The starting design is a 76-residue minibinder that lays its first strand alongside a strand of its target, a GCN5-related N-acetyltransferase from Bacillota, and rests a helix against the neighboring helical surface. Nothing here was measured: all structures and binding effects are computed predictions.

Target sequence: MQSEFTMTIGQYQISTEFERLQPDVVWRFLTEHSTWARGIPYETFYRTIQNSLNFGAYDDRGRQVGFARVVTDYGQFAYICDVFVLQQHRGRGLGKALMAAIMSHPALAQLRRYALDTADAQGLYARYGFRNLSDPSVHMEILSRSTDVWPRS

Starting binder sequence: DDSGLRYTMTLELFEDDDGDEILKISLRVSRKDDDEVVAEAVAVFNLDKEEQLEAEPTDEALDRFLARVIAIFKAN

This is the structural model for those sequences.
Amino acid sequence: MQSEFTMTIGQYQISTEFERLQPDVVWRFLTEHSTWARGIPYETFYRTIQNSLNFGAYDDRGRQVGFARVVTDYGQFAYICDVFVLQQHRGRGLGKALMAAIMSHPALAQLRRYALDTADAQGLYARYGFRNLSDPSVHMEILSRSTDVWPRS
Amino acid sequence: DDSGLRYTMTLELFEDDDGDEILKISLRVSRKDDDEVVAEAVAVFNLDKEEQLEAEPTDEALDRFLARVIAIFKAN
């Protein structure tokens, strides 16, 4: 139902078209190489992309080389997560391009809150306008261990 | 309602004759059903001087759209 968005930069293209995603590429990175989603089952992963606005990055042969996912209601809130660029394609501006695509997407343009978590890129996201929580004392969570919610086969 | 629209953006980074880094942003908005182009916009920005060189056409919604991209690339 949302508008389609593509962005070309150099020899790369970023696209929100769901059918262009290469889910095995994205899942393998998340389940095997990420620190935040290690061990995520394929079916759980697939449900996440079905319920999110996904940004794929593609090389000039159409191979997926990067990804970002936005959980949003398109009205008040967006959470940016699962951002990665495959190692062989890092250092070429794709992280900036993914963020530029997210921040320029028409369906994400007038939200009240954009949020993300980052372990080590606070300086990068601060340049895009993100700041530490203004009042952390009003933020609460229930956080489950992945072993408690992702069944071991 | 933009559910029937396709947004196509091209970003070009290059140096001008003075060695300044230039960002050119092209945007095309078309309908999904028949690919009819319903809007186009171009902005050219000098990142070193922080100066907008060109923008066409001027539309407030398109200006906000392009400004977010410019801000990301202005941030070293």

Binder residues Leu5, Tyr7, Met9 and Leu11 form backbone hydrogen bonds along the target strand at Glu4, Thr6 and Thr8, while binder Arg6 makes a salt bridge with Glu4. On the binder's helix, Phe65 lies against target Ser104 and Pro106, Arg68 hydrogen-bonds to the target's backbone and Tyr114, and Ile72, Phe73 and Ala75 add further packing. Each variant is compared with the baseline, the best design up to that point.

Q: What happens with Leu11Met, in the binder's first strand?

A: The variant ranks lower. Leucine packs against target Met7 and Ile9 and pairs its backbone with Thr8. The methionine variant cannot be placed on the target with confidence, so its contacts are unknown. A flexible, unbranched chain may fit this nonpolar patch less well.

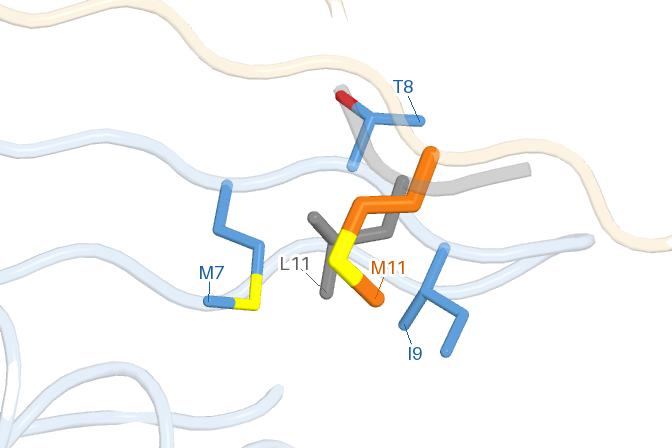
Leu11Met is shown near target Met7, Thr8 and Ile9, with the old side chain gray, the new one orange and target residues blue. These views use one predicted model apiece and draw its polar contacts as dashes; the text counts only contacts that most of the models share.

Q: How does Tyr7Asp, on the same strand, fare?

A: It is predicted to impair binding. The tyrosine ring lies against target Ser3, Phe5 and Pro106. Aspartate loses that packing and the backbone bond to Thr6, keeping the one to Glu4. The binder also shifts: its Met9 now pairs with target Glu4 in place of Leu5 and lets go of target Met7 and Thr8. The ring probably helps hold the strands in register.

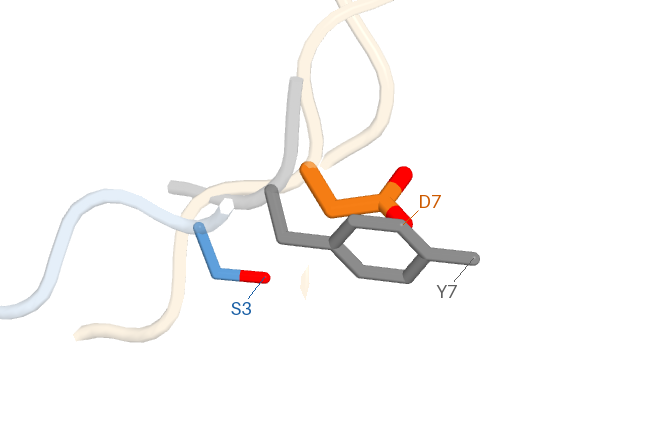
Tyr7Asp appears beside target Ser3, with the old binder laid onto the new pose.

Q: What does Asp2Phe do in the binder's N-terminal loop?

A: The ranking stays about the same. Aspartate only grazes the target, whereas phenylalanine packs against target Ala107, apparently too small a gain to matter.

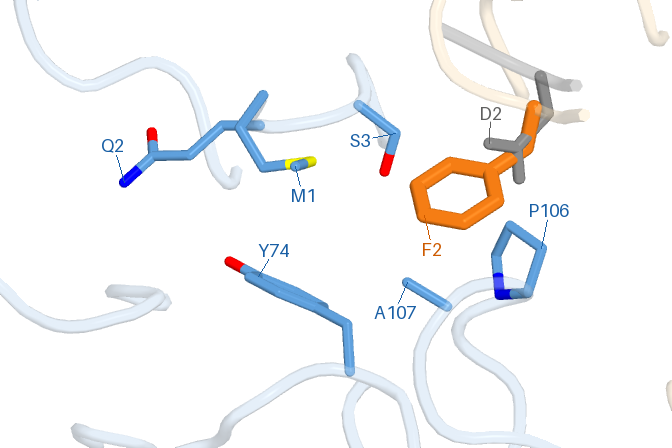
Asp2Phe is drawn with target residues including Gln2, Ser3, Pro106 and Ala107.

Q: And Ser3Asn, next along that loop?

A: Predicted binding is essentially unchanged. One small polar residue replaces another, trading faint contact with target Met1 and Ser3 for faint contact with Gln2.

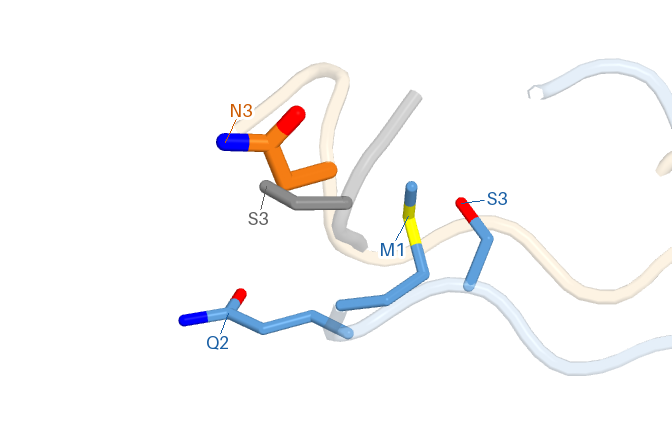
Ser3Asn is shown near target Met1, Gln2 and Ser3.

Q: What comes of Thr8Asp, in the first strand?

A: This change is predicted to improve binding, and it joins the baseline. Both threonine and aspartate only brush target Thr6, so the contacts do not explain the gain.

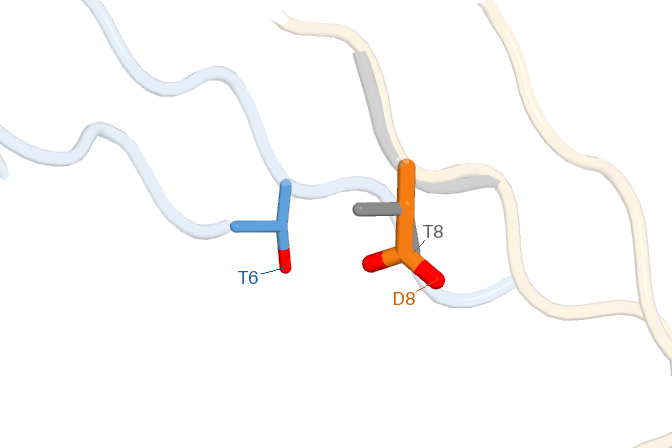
Thr8Asp is shown beside target Thr6.

Q: How does Ala55Glu, in the binder's fourth strand, compare?

A: It ranks about level with the baseline and is not kept. Neither side chain makes lasting contact with the target.

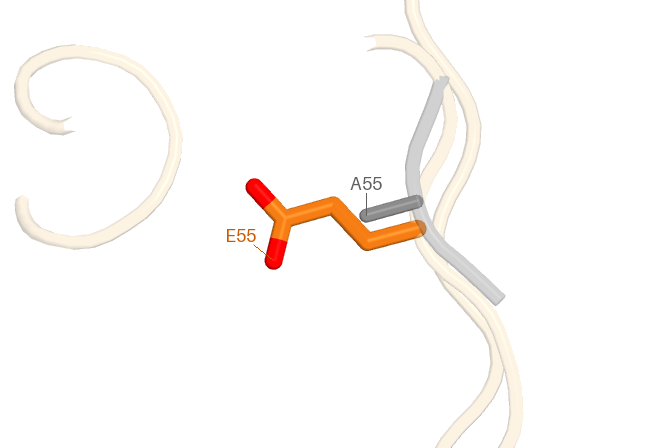
Ala55Glu appears with no target residue close enough to draw.

Q: What is the effect of Val69Met, in the binder's helix?

A: The modelled interaction gets weaker. Valine lightly touches target Ala100 and Ser104. The longer methionine packs against Ser104, but binder Phe65, a helical turn away, loses contact with target Ala109. The extra length may disturb how neighboring side chains sit.

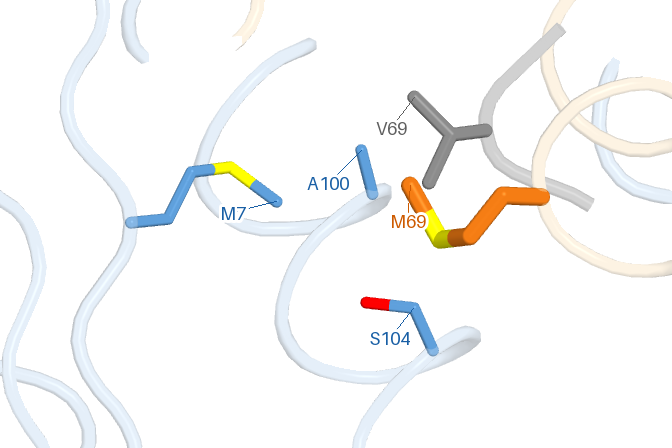
Val69Met is drawn with target Met7, Ala100 and Ser104.

Q: What about Ile72Tyr, a turn further along?

A: The calculation disfavors it. Isoleucine nestles among target Lys96, Ala100 and Tyr128, and tyrosine keeps only the latter two. Binder Phe65 gains target Phe5 but loses Ala109, while binder Arg68 loses its packing against target Met103 and its hydrogen bond to the Ala109 backbone. This suggests that the bulky ring disturbs the fit along the helix.

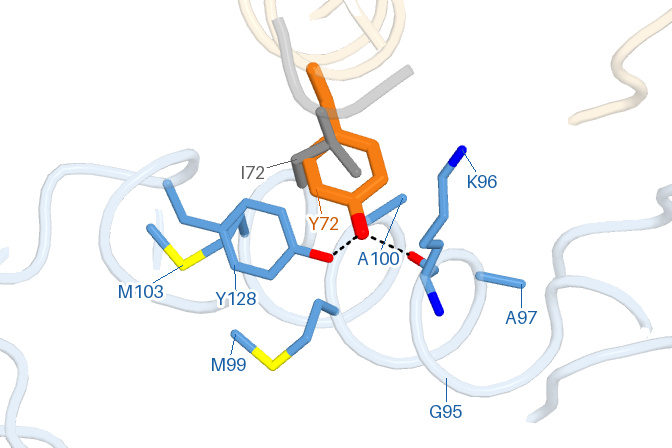
Ile72Tyr is shown among target residues including Lys96, Ala100, Met103 and Tyr128.

Q: Where does Ser3Gln, in the N-terminal loop, rank?

A: It ranks about the same, so serine stays. Glutamine only skims target Gln2 and Ser3. Binder Arg68 gains a hydrogen bond to the backbone of target Leu108, with no evident benefit.

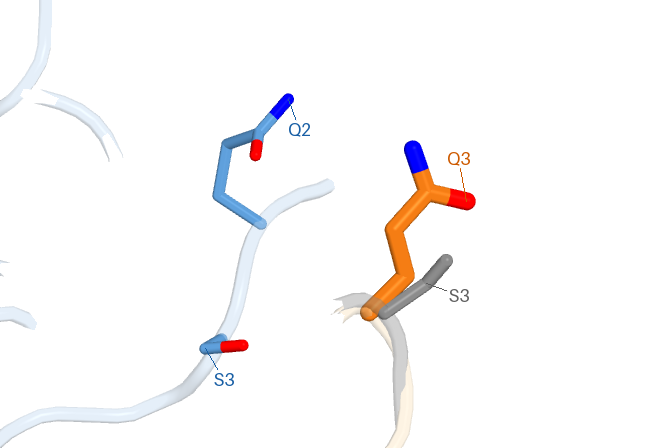
Ser3Gln appears near target Gln2 and Ser3.

Q: What follows from Met9His, in the first strand?

A: It is predicted to diminish binding. Like methionine, histidine packs against target Phe5 and Met7 and pairs with Thr6 and Thr8. Both it and binder Asp8 add hydrogen bonds to target Thr6. However, binder Phe65 loses target Pro106 and Ala109, and binder Arg68 loses its packing against Met103. A pliable nonpolar chain may suit this spot better than a rigid polar ring, despite the extra hydrogen bonds.

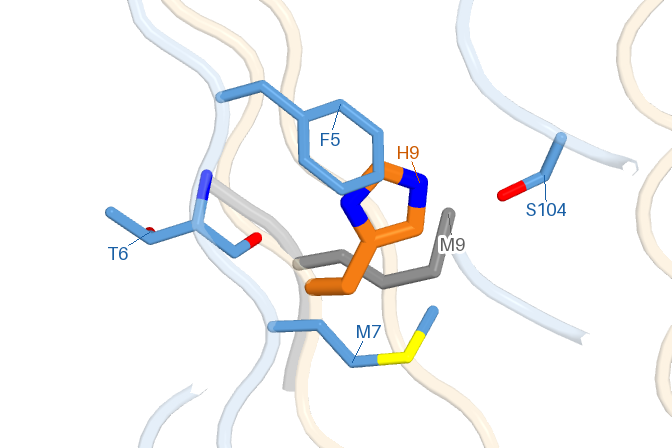
Met9His is drawn with target Phe5, Thr6, Met7 and Ser104.

Q: How does Phe65Leu, in the helix, fare?

A: The modelled interaction gets much stronger, and the change is carried forward alongside Asp8. In the baseline, phenylalanine rests against target Pro106 and Ala109, whereas leucine sits against Ser104 and Pro106. Binder Phe73 also reaches target Ala100, and binder Asp8 hydrogen-bonds to target Thr6. The smaller, still nonpolar side chain plausibly lets the helix settle more snugly.

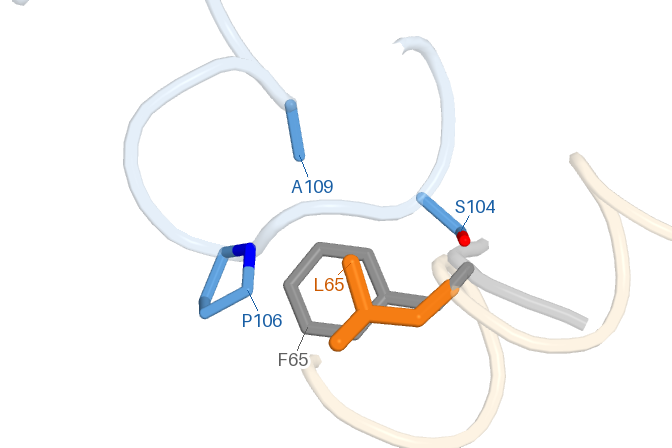
Phe65Leu is shown with target Ser104, Pro106 and Ala109.

Q: What does Leu65Val do at that same position?

A: The variant ranks lower, so leucine stays. Valine keeps target Ser104 but loses Pro106, and binder Phe73 no longer packs against target Ala100. Leucine seems to offer enough reach to meet the proline without the bulk of phenylalanine.

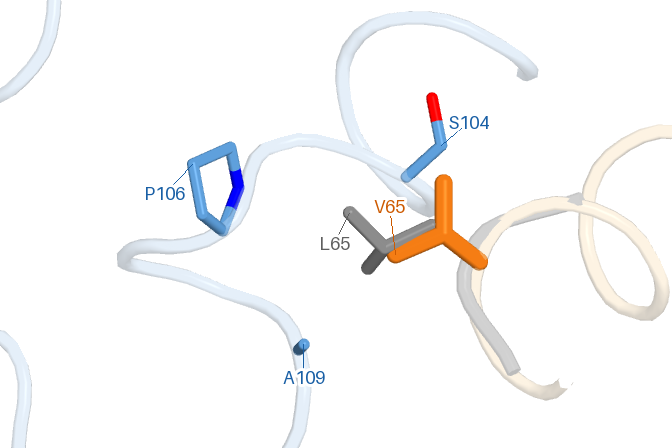
Leu65Val is shown with target Ser104, Pro106 and Ala109.

Q: What happens with Leu11Glu, back in the first strand?

A: The calculation strongly disfavors it. The backbone bond to target Thr8 survives, but the packing against Met7 and Ile9 disappears. The binder's helix picks up contacts with target Met7, Met103 and Ser104, yet loses Ile72's contact with target Lys96 and Arg68's hydrogen bond to target Tyr114. The bond from binder Asp8 to target Thr6 goes too. A charged group is probably a poor cover for this nonpolar patch, and the methionine result hints that leucine's shape also counts.

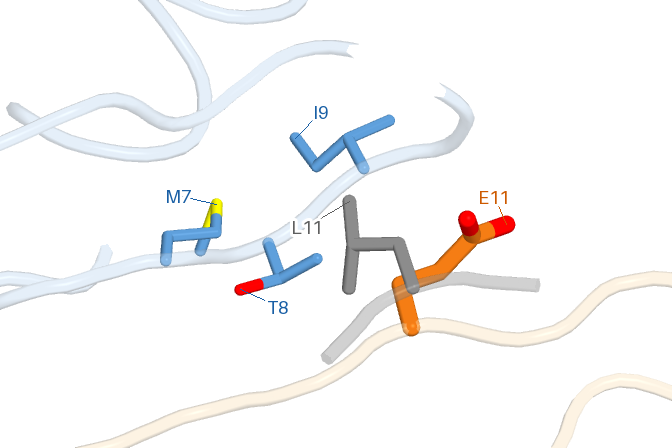
Leu11Glu is drawn beside target Met7, Thr8 and Ile9.

Q: How does Pro57Ile, in the loop before the helix, compare?

A: The modelled interaction hardly changes. Neither proline nor isoleucine engages the target consistently.

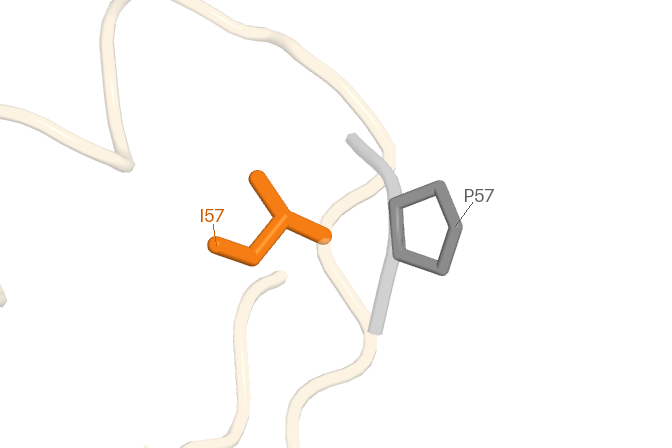
Pro57Ile is shown with the old binder laid onto the new pose and no target residue near enough to draw.

Q: What is the effect of Tyr7Phe, in the first strand?

A: It is neither favored nor disfavored, and tyrosine is retained. Phenylalanine preserves the packing against target Ser3, Phe5 and Pro106 and the backbone bonds to Glu4 and Thr6. Taken with Tyr7Asp, this suggests that the ring matters and its hydroxyl is dispensable.

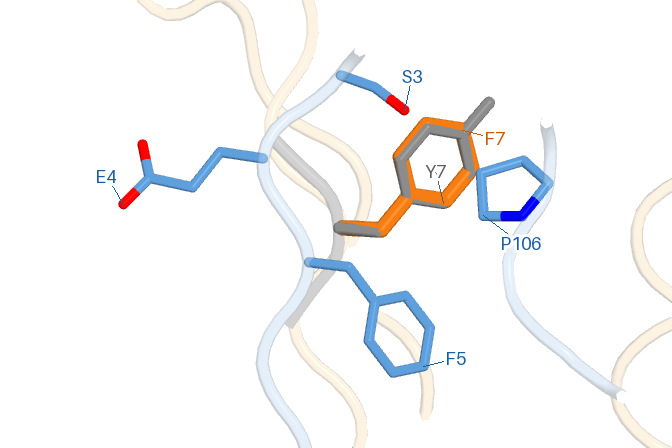
Tyr7Phe appears with target Ser3, Glu4, Phe5 and Pro106.

Q: And Gln52Asp, in the fourth strand?

A: The ranking holds roughly steady. This binder position has no persistent target contact before or after the change.

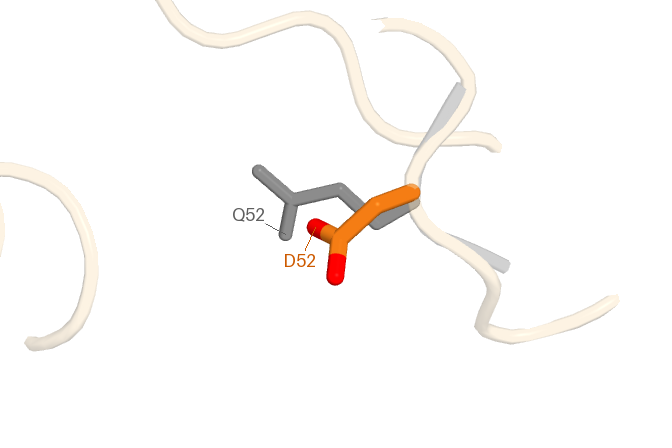
Gln52Asp is shown with no target residue in drawing range.

Q: What comes of Leu62Met, in the helix?

A: Predicted binding stays much as it was. Although this helix meets the target, neither side chain at position 62 makes stable contact with it.

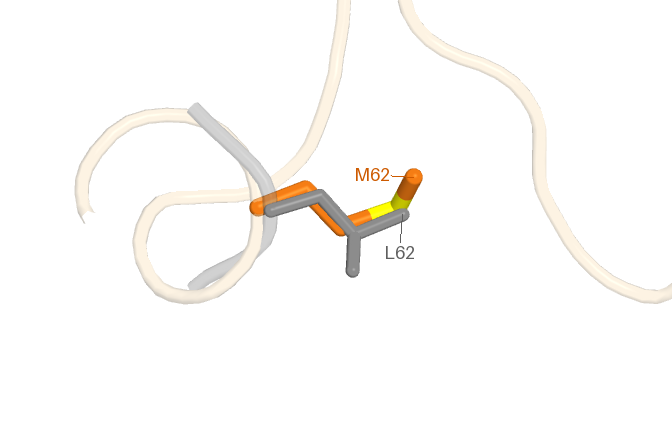
Leu62Met appears with no target residue close enough to include.

Q: Where does Lys32Ile, in a binder loop, rank?

A: It comes out about even with the baseline. Both residues lie against target Glu4, so lysine's charge seems unnecessary. Binder Arg6 gains packing against Glu4, while binder Met9 loses target Phe5.

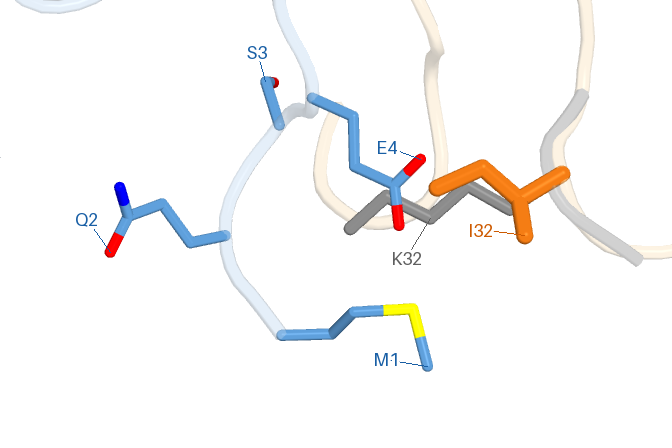
Lys32Ile is drawn with target Met1, Gln2, Ser3 and Glu4.

Q: What does Asp59Leu do in the loop before the helix?

A: It makes no clear difference to predicted binding. Charged or nonpolar, the side chain finds no regular partner on the target.

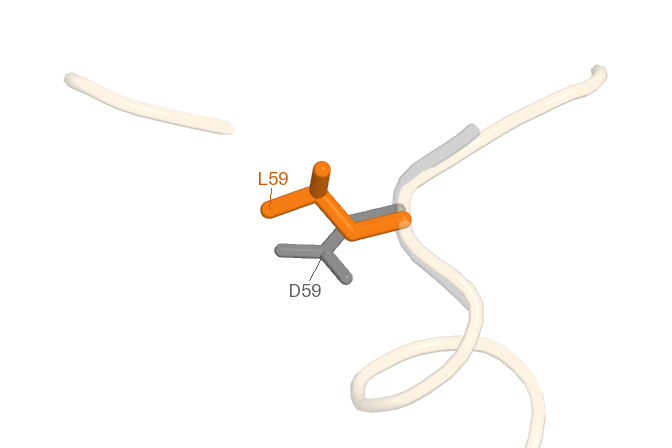
Asp59Leu is shown with no target residue near enough to draw.

The best design overall carries Thr8Asp and Phe65Leu. It ranks far higher than the starting design, and its interface is predicted with confidence.

Final binder sequence: DDSGLRYDMTLELFEDDDGDEILKISLRVSRKDDDEVVAEAVAVFNLDKEEQLEAEPTDEALDRLLARVIAIFKAN

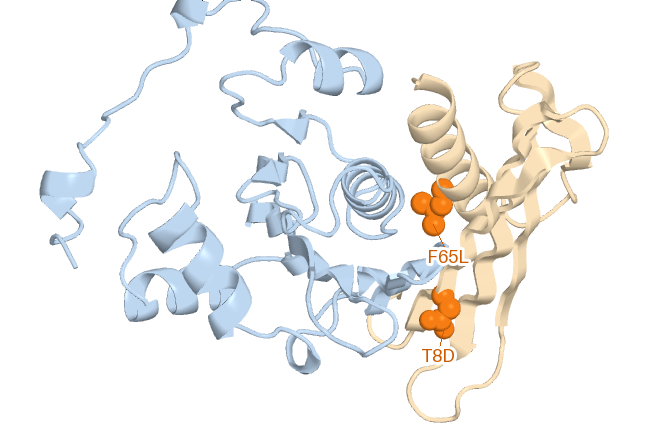
The whole final complex is shown with the target pale blue, the binder pale orange and the side chains changed by Thr8Asp and Phe65Leu as orange spheres.

For this target, the predictions favor a binder strand that pairs with the target backbone from Glu4 to Thr8 and covers the nonpolar side chains nearby. That means an aromatic ring at binder position 7 against target Phe5 and Pro106, methionine at 9 against Phe5 and Met7, and leucine at 11 against Met7 and Ile9. Aspartate is preferred to threonine at 8, although its hydrogen bond to target Thr6 appears only in some models.

On the binder's helix, the predictions favor medium-sized or compact aliphatic residues: leucine at 65 against target Ser104 and Pro106, valine at 69 and isoleucine at 72. Binder Arg6, Arg68, Phe73 and Ala75 also contribute contacts, though no variant tests them. The calculations disfavor the charged or polar replacements tried at 7, 9 and 11, methionine at 11, extra bulk at 65, 69 or 72, and a side chain as short as valine at 65. They are largely indifferent to the changes tried in loops and away from the interface.